Interviewer: The target is a bacterial DUF3124 domain-containing protein: MKKNLTIIASLVFILSCSIFDNKEDRPGKIPIQELMAAPDTLYIDSQPFVLRTYMWRDFQPISPPDGKPLIAIFWVYSADSTKIPESLTANAAWIINENKIWDTYLTGEEPPPSQQQPYQLYEVARNGPKWGPGIEVDVVLQLQSNTDGNKHLIRASTQFIGRTD

The starting design is a 64-residue minibinder: QPKKYSPEEVRREYQRHAAANGGPFSPAYAEIMLADLVAKFADYSPPELFDLLQQFLREEAARQ

Predicted starting complex, target first:
Amino acid sequence: MKKNLTIIASLVFILSCSIFDNKEDRPGKIPIQELMAAPDTLYIDSQPFVLRTYMWRDFQPISPPDGKPLIAIFWVYSADSTKIPESLTANAAWIINENKIWDTYLTGEEPPPSQQQPYQLYEVARNGPKWGPGIEVDVVLQLQSNTDGNKHLIRASTQFIGRTD
Amino acid sequence: QPKKYSPEEVRREYQRHAAANGGPFSPAYAEIMLADLVAKFADYSPPELFDLLQQFLREEAARQ
Repeated sequence: MKKNLTIIASLVFILSCSIFDNKEDRPGKIPIQELMAAPDTLYIDSQPFVLRTYMWRDFQPISPPDGKPLIAIFWVYSADSTKIPESLTANAAWIINENKIWDTYLTGEEPPPSQQQPYQLYEVARNGPKWGPGIEVDVVLQLQSNTDGNKHLIRASTQFIGRTD
Repeated sequence: QPKKYSPEEVRREYQRHAAANGGPFSPAYAEIMLADLVAKFADYSPPELFDLLQQFLREEAARQ
């Protein structure tokens, strides 16, 4: 009886380690220092880009008492209003709340027609943490060129998390 | 070079949208409002308009 319990306990430890290594489905870990070093005006081939956001927590009557998880909309603007290269996409985000990071892939939800403009990229991240409302966070996006694979980080500082009721 | 429209004129149009939609913060509302503001206030860039909207949101939150 004791030998069988020892074998079962060893198998449980092995399985537990495998379960905890399931972080491959998230963007790579980037140290906070590197994220905070990302520029707020990013230049790619002399073209300037800036990041803007709209983030909120939903507390409408149908929502849970502590509100729905954070939803974020991201816009990358060509700051000189020129067309963004079609090869350029925004595919990952990090939202930084002091020493906590919410990281996620951006999956390219179809933008509504009003947001399909050549001078902007539009992305949505859903099911975020229950942070705020009424706080400010830093946001970093990864832009990637699909022709050469090059990755670039862009930051928007002190972005507000709003509230809906 | 001064703007044709003042930040206060932008605020009034923002407030008109908020009043018409019961609040400024749904995804569909934010997208529609930004498109309308960009069309009306063409002497502002979209990032400049968003910076004003962030300021208005912070001021509203601070009064509560």

Where do they meet?

Designer: Mostly on target strands rich in aromatics, including Tyr54, Trp56, Trp75, Tyr77 and Phe160. The binder covers them with a loop and its second and third helices. All structures and binding effects here are computed predictions, not laboratory measurements.

Interviewer: Each candidate is compared with the parent, the best design so far. What does Pro47 to Asp do?

Designer: Pro47, in the binder's third helix, rests on target Val50, Arg52 and Tyr77. Predicted binding is greatly reduced, and no reliable pose emerges. A charge probably suits this largely nonpolar contact poorly.

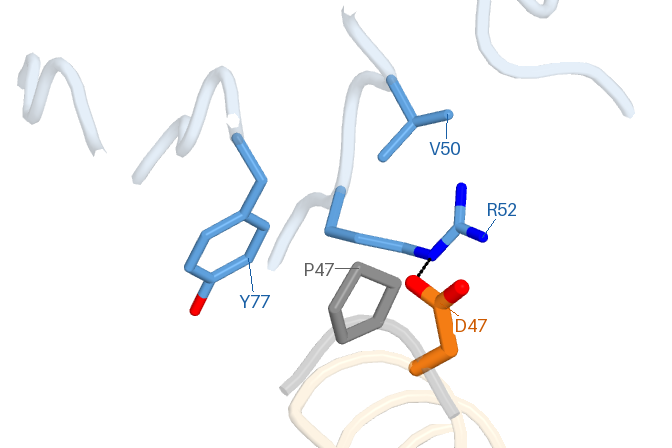
Pro47 to Asp near target Val50, Arg52 and Tyr77, with the old side chain gray, the new one orange and target residues blue. In every panel, a dashed line is a polar contact in that particular model; some don't hold up in repeat predictions, and the text doesn't count them.

Interviewer: And Ala35 to His?

Designer: This second-helix alanine grazes target Ser114. Predicted affinity is lower. Histidine packs against that serine, but binder Phe25 loses target Tyr54, so the added bulk may disturb the fit.

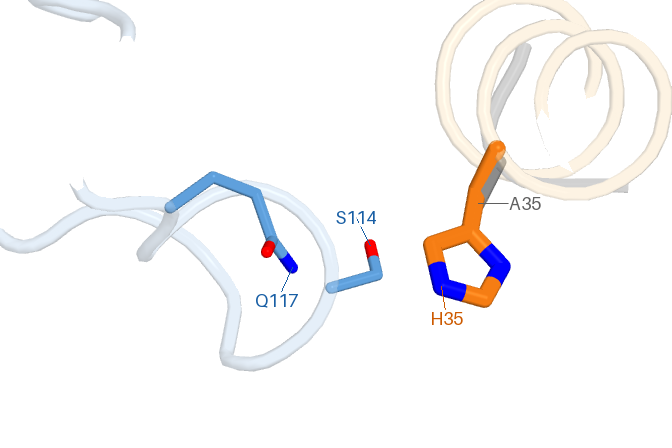
Ala35 to His beside target Ser114 and Gln117.

Interviewer: What about Pro46 to Asn with Pro47 to Ile?

Designer: Both prolines touch target Tyr77. The pair reduces predicted binding. Asparagine keeps that contact, while isoleucine trades target Arg52 and Tyr77 for Ala79. Either substitution could be responsible.

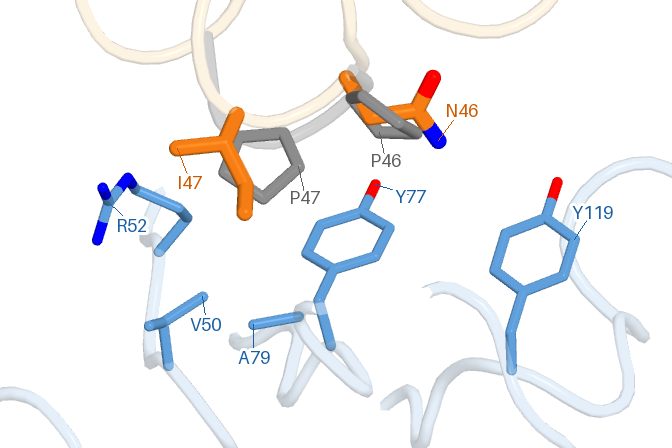
Pro46 to Asn and Pro47 to Ile near target Val50, Tyr77 and Ala79.

Interviewer: Pro47 to Trp with Leu57 to Ile?

Designer: Pro47 has its original partners, and Leu57, further along the helix, lies on target Phe160. Predicted affinity is much lower. Tryptophan keeps proline's contacts and adds target Ala79, but isoleucine leaves Phe160 and only brushes target Tyr54. That lost packing may outweigh any gain.

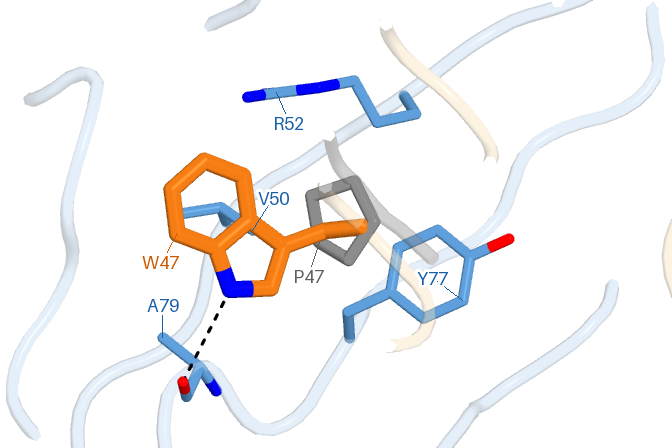
Pro47 to Trp near target Val50, Arg52, Tyr77 and Ala79.

Interviewer: Asn21 to Arg with Phe50 to Val?

Designer: Asn21, in the binder's loop, has no lasting target contact; third-helix Phe50 meets target Arg52 and Trp75. Predicted binding is greatly improved, and this becomes the parent. Arginine finds no steady partner. Valine keeps both contacts and adds target Tyr77, while binder Asp51 now packs against Arg52. A smaller side chain may let the helix settle, though the pair shares the credit.

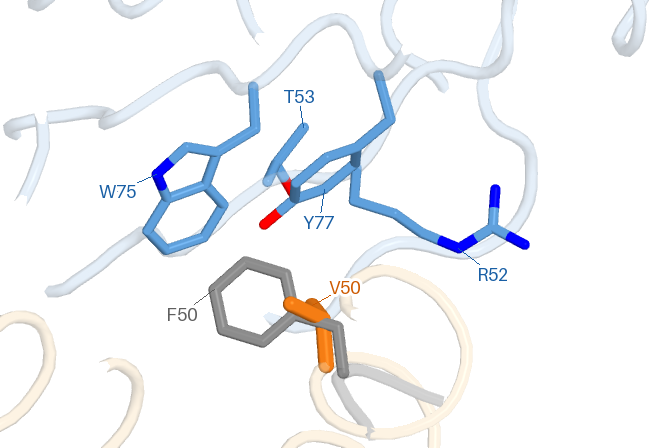
Phe50 to Val near target Arg52, Trp75 and Tyr77.

Interviewer: Pro47 to Asn with Ala61 to Ile?

Designer: Pro47 still sits by target Tyr77, and third-helix Ala61 touches target Phe160. Predicted affinity is far lower, with no dependable pose. Both sites may favor compact residues, but the effects are entangled.

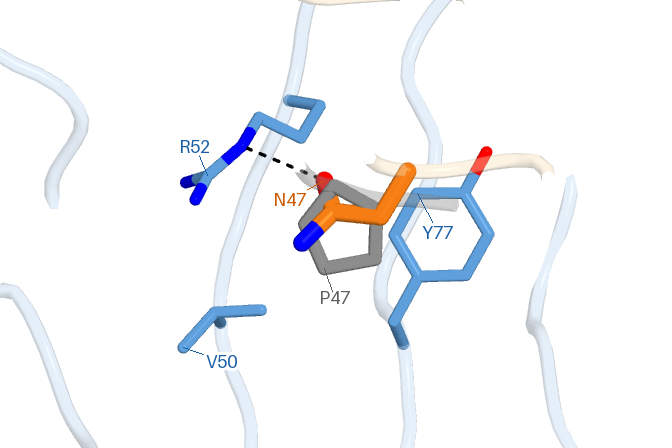
Pro47 to Asn near target Val50, Arg52 and Tyr77.

Interviewer: Pro46 to Asn by itself?

Designer: In this parent, Pro46 contacts target Tyr77 and Tyr119. Predicted binding is sharply reduced, and the binder's placement becomes uncertain. A short polar side chain may cover these rings poorly.

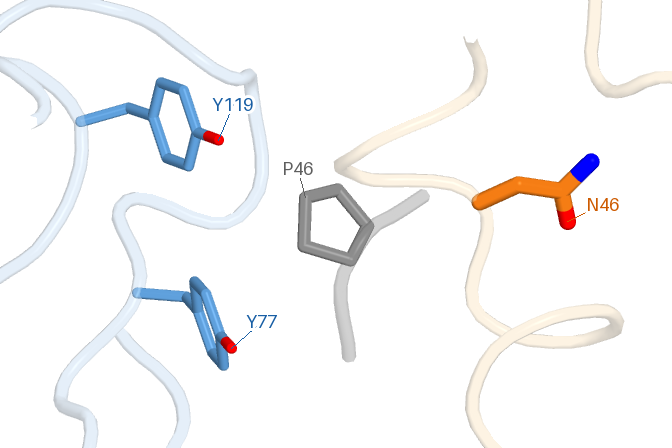
Pro46 to Asn, overlaid beside target Tyr77 and Tyr119.

Interviewer: Asp36 to Ser with Pro46 to Gln?

Designer: Second-helix Asp36 holds no target residue; Pro46 touches those tyrosines. Predicted affinity is higher, so both substitutions carry forward. Serine remains unengaged, and glutamine keeps Tyr77. Binder Arg21 gains a hydrogen bond to the backbone of target Asp165, and Phe25 gains packing on target Trp56, though some contacts elsewhere go. Glutamine's reach may suit the site better than asparagine's, but serine could also contribute.

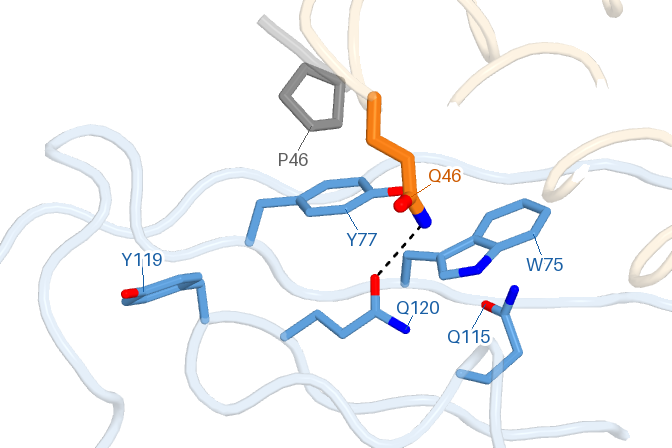
Pro46 to Gln near target Tyr77, Tyr119 and Gln120.

Interviewer: How does Leu53 to Tyr fare?

Designer: This third-helix leucine leans on target Tyr54. Predicted binding is reduced. Tyrosine keeps the contact, but binder Arg21 loses target Asp165 and Phe25 loses target Trp56. The larger ring may nudge the loop away.

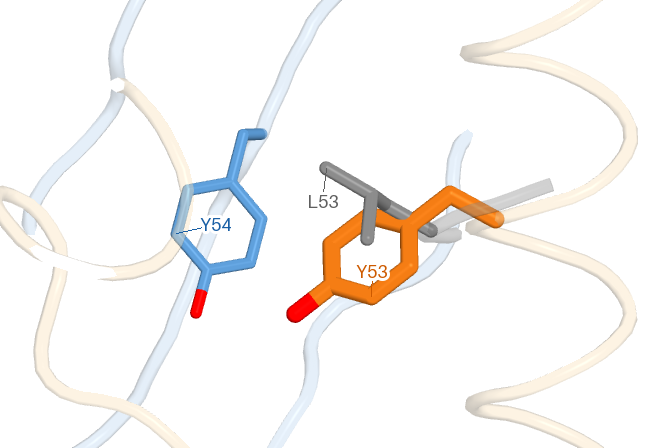
Leu53 to Tyr beside target Tyr54.

Interviewer: Pro2 to Leu with Val50 to Phe?

Designer: Pro2, near the binder's N-terminus, has no steady target partner; Val50 meets target Arg52 and Trp75. The result is much lower predicted affinity. Leucine stays unengaged and phenylalanine adds target Tyr77, yet the same loop contacts disappear. Neither substitution can be singled out.

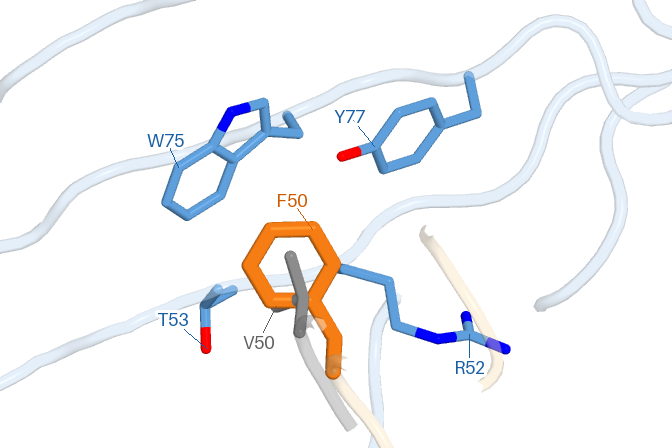
Val50 to Phe near target Arg52, Trp75 and Tyr77.

Interviewer: Glu31 to Leu?

Designer: From the second helix, Glu31 packs against target Pro112, Gln115 and Tyr122, hydrogen bonding to that tyrosine. Predicted binding is heavily reduced, without a trustworthy pose. Leucine's side chain cannot make the bond, which probably helps position the helix.

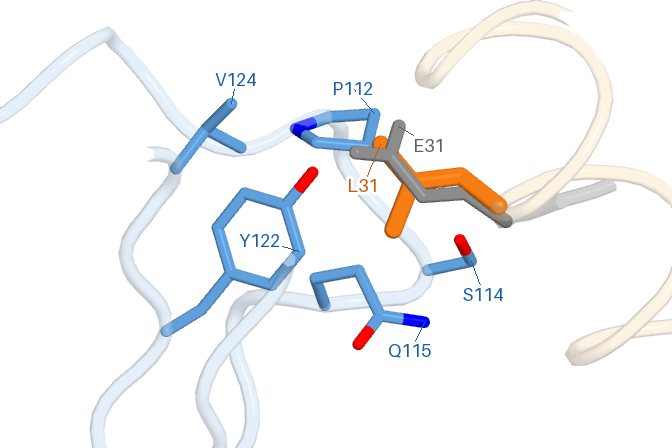
Glu31 to Leu, overlaid near target Pro112, Gln115 and Tyr122.

Interviewer: Ala28 to Arg with Asp43 to Pro?

Designer: Neither second-helix Ala28 nor loop residue Asp43 steadily touches the target. Predicted affinity is far lower. Arginine reaches target Asp165 and proline skims target Ser114 and Gln117, but the binder shifts. Its Arg21 and Phe25 lose their hydrogen bonds, which the new contacts apparently cannot replace.

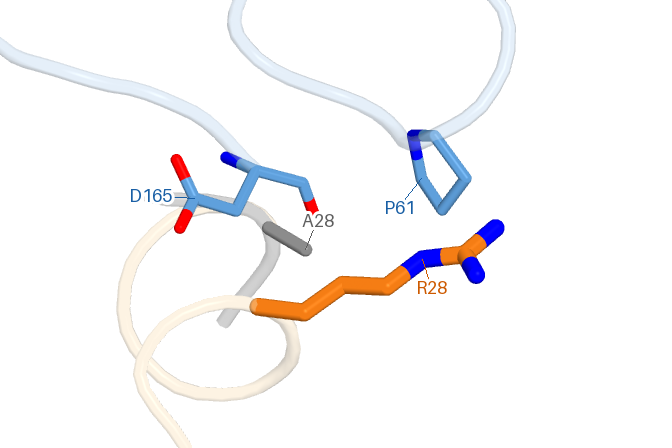
Ala28 to Arg, overlaid near target Pro61 and Asp165.

Interviewer: Leu34 to Phe with Ala35 to Leu?

Designer: Second-helix Leu34 rests on target Trp75, and Ala35 just reaches target Ser114. Together they greatly reduce predicted binding. Phenylalanine adds target Tyr54, and leucine meets target Gln115 and Tyr122. However, the pose moves and binder Phe25 loses target Tyr54 and Trp56, suggesting crowding.

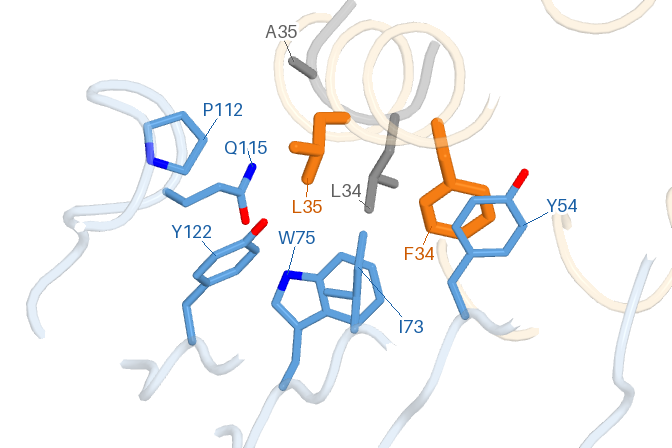
Leu34 to Phe and Ala35 to Leu, overlaid near target Tyr54, Trp75, Gln115 and Tyr122.

Interviewer: Pro2 to Leu alone?

Designer: Again, the proline has no steady target contact. Predicted affinity is much lower. Leucine has none either, and although binder Arg21, Phe25 and Pro27 lose interactions, local contacts do not explain why. This substitution could account for the earlier loss alongside Val50 to Phe.

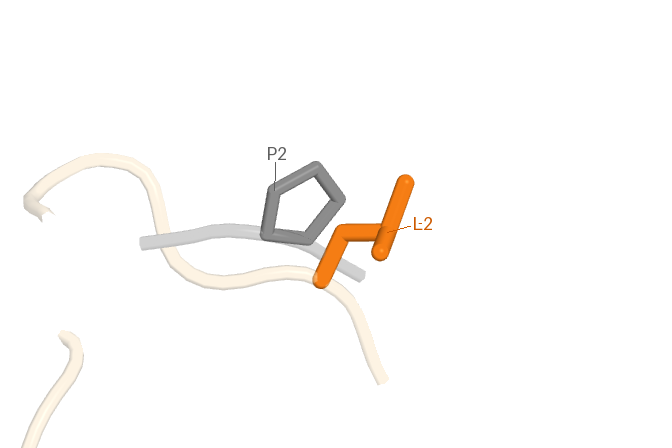
Pro2 to Leu, with no target residue close enough to draw.

Interviewer: Pro27 to Glu with Leu53 to Tyr?

Designer: Second-helix Pro27 nestles among target Trp56, Ile71, Ile73 and Val124; Leu53 touches target Tyr54. Predicted binding is strongly reduced, more than with the tyrosine alone. Glutamate keeps Trp56 and forms a salt bridge with target Arg126, but abandons the other nonpolar partners and approaches the negatively charged target Glu109. That looks like a poor exchange.

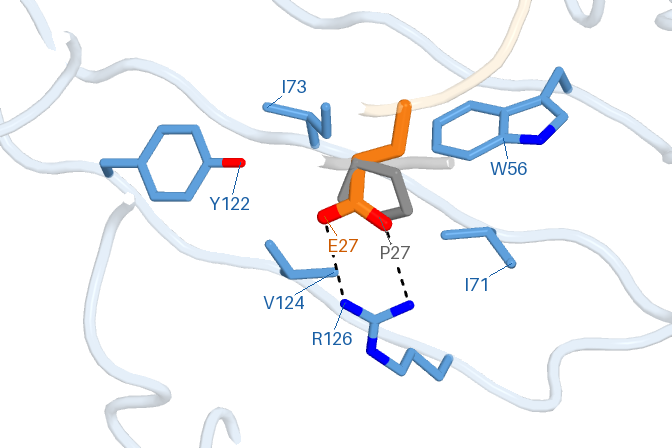
Pro27 to Glu near target Trp56, Ile71, Ile73, Val124 and Arg126.

Interviewer: Phe25 to Leu with Leu53 to Glu?

Designer: Binder Phe25 touches target Tyr54, Trp56 and Thr164, with a backbone hydrogen bond to Trp56. Leu53 also covers Tyr54. Predicted affinity is far lower, and no convincing pose remains. Placing charge against that ring may be costly, but the loop substitution could matter too.

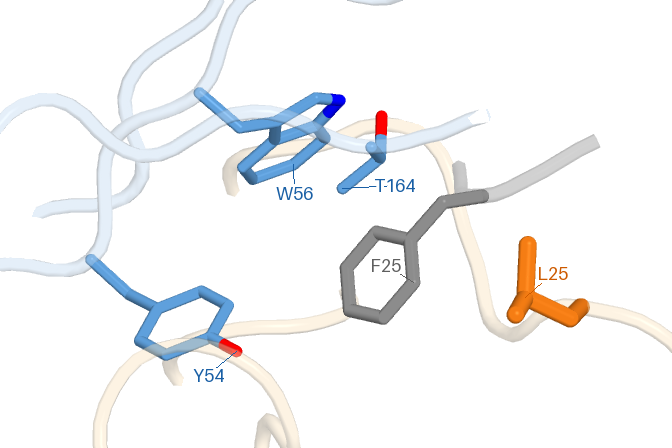
Phe25 to Leu, overlaid near target Tyr54, Trp56 and Thr164.

Interviewer: And Phe25 to Met?

Designer: Phenylalanine starts with those same contacts. Predicted binding is improved, and the substitution is kept. Methionine gives up Tyr54, retains Trp56 and Thr164, and adds a backbone hydrogen bond to target Asp58. Binder Pro24, Pro27 and Ala30 gain packing on target Asp58, Arg126 and Tyr54, respectively. The flexible side chain probably lets the loop fit more closely.

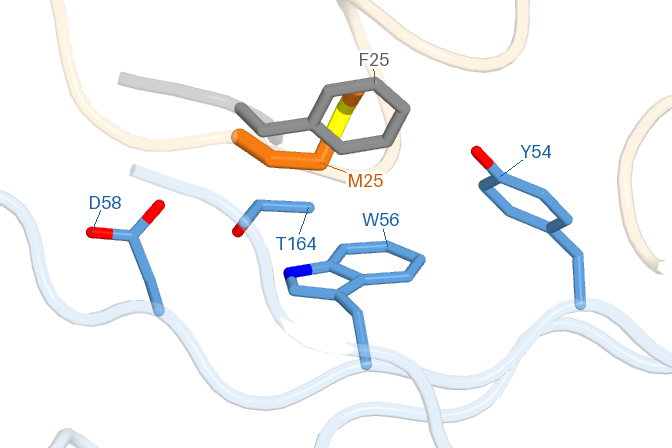
Phe25 to Met near target Tyr54, Trp56, Asp58 and Thr164.

Interviewer: Which design comes out best?

Designer: That candidate, combining Asn21 to Arg, Phe25 to Met, Asp36 to Ser, Pro46 to Gln and Phe50 to Val. Its modelled interface is confident, and its predicted affinity is much higher than the starting design's.

Its sequence is: QPKKYSPEEVRREYQRHAAARGGPMSPAYAEIMLASLVAKFADYSQPELVDLLQQFLREEAARQ

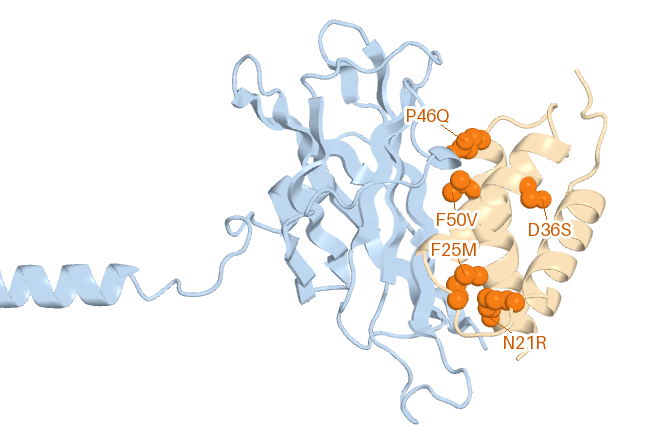
The final complex, with the target pale blue, the binder pale orange and substituted side chains as orange spheres.

Interviewer: What does this target want from a binder?

Designer: The predictions favor a close-fitting loop, with flexible, nonpolar Met25 on target Trp56 and Arg21 bonding to the target backbone. On the second helix, they favor Pro27 in the hydrophobic patch and Glu31 bonding to target Tyr122.

On the third, Gln46 hydrogen bonds to target Tyr77 and Gln120, compact Pro47 and Val50 cover the neighboring surface, and Leu53 lies on target Tyr54. Binder Leu57 and Ala61 pack against target Phe160, though neither is varied alone. Binder Asp51 and Arg58 form salt bridges with target Arg52 and Glu136, and Gln54 bonds to the target backbone; these three are never varied.

The predictions argue against charge at binder positions 27 and 47, asparagine at 46, extra bulk at 35 or 53, and leucine in place of Pro2. A new local contact seldom seems to compensate for unseating the loop.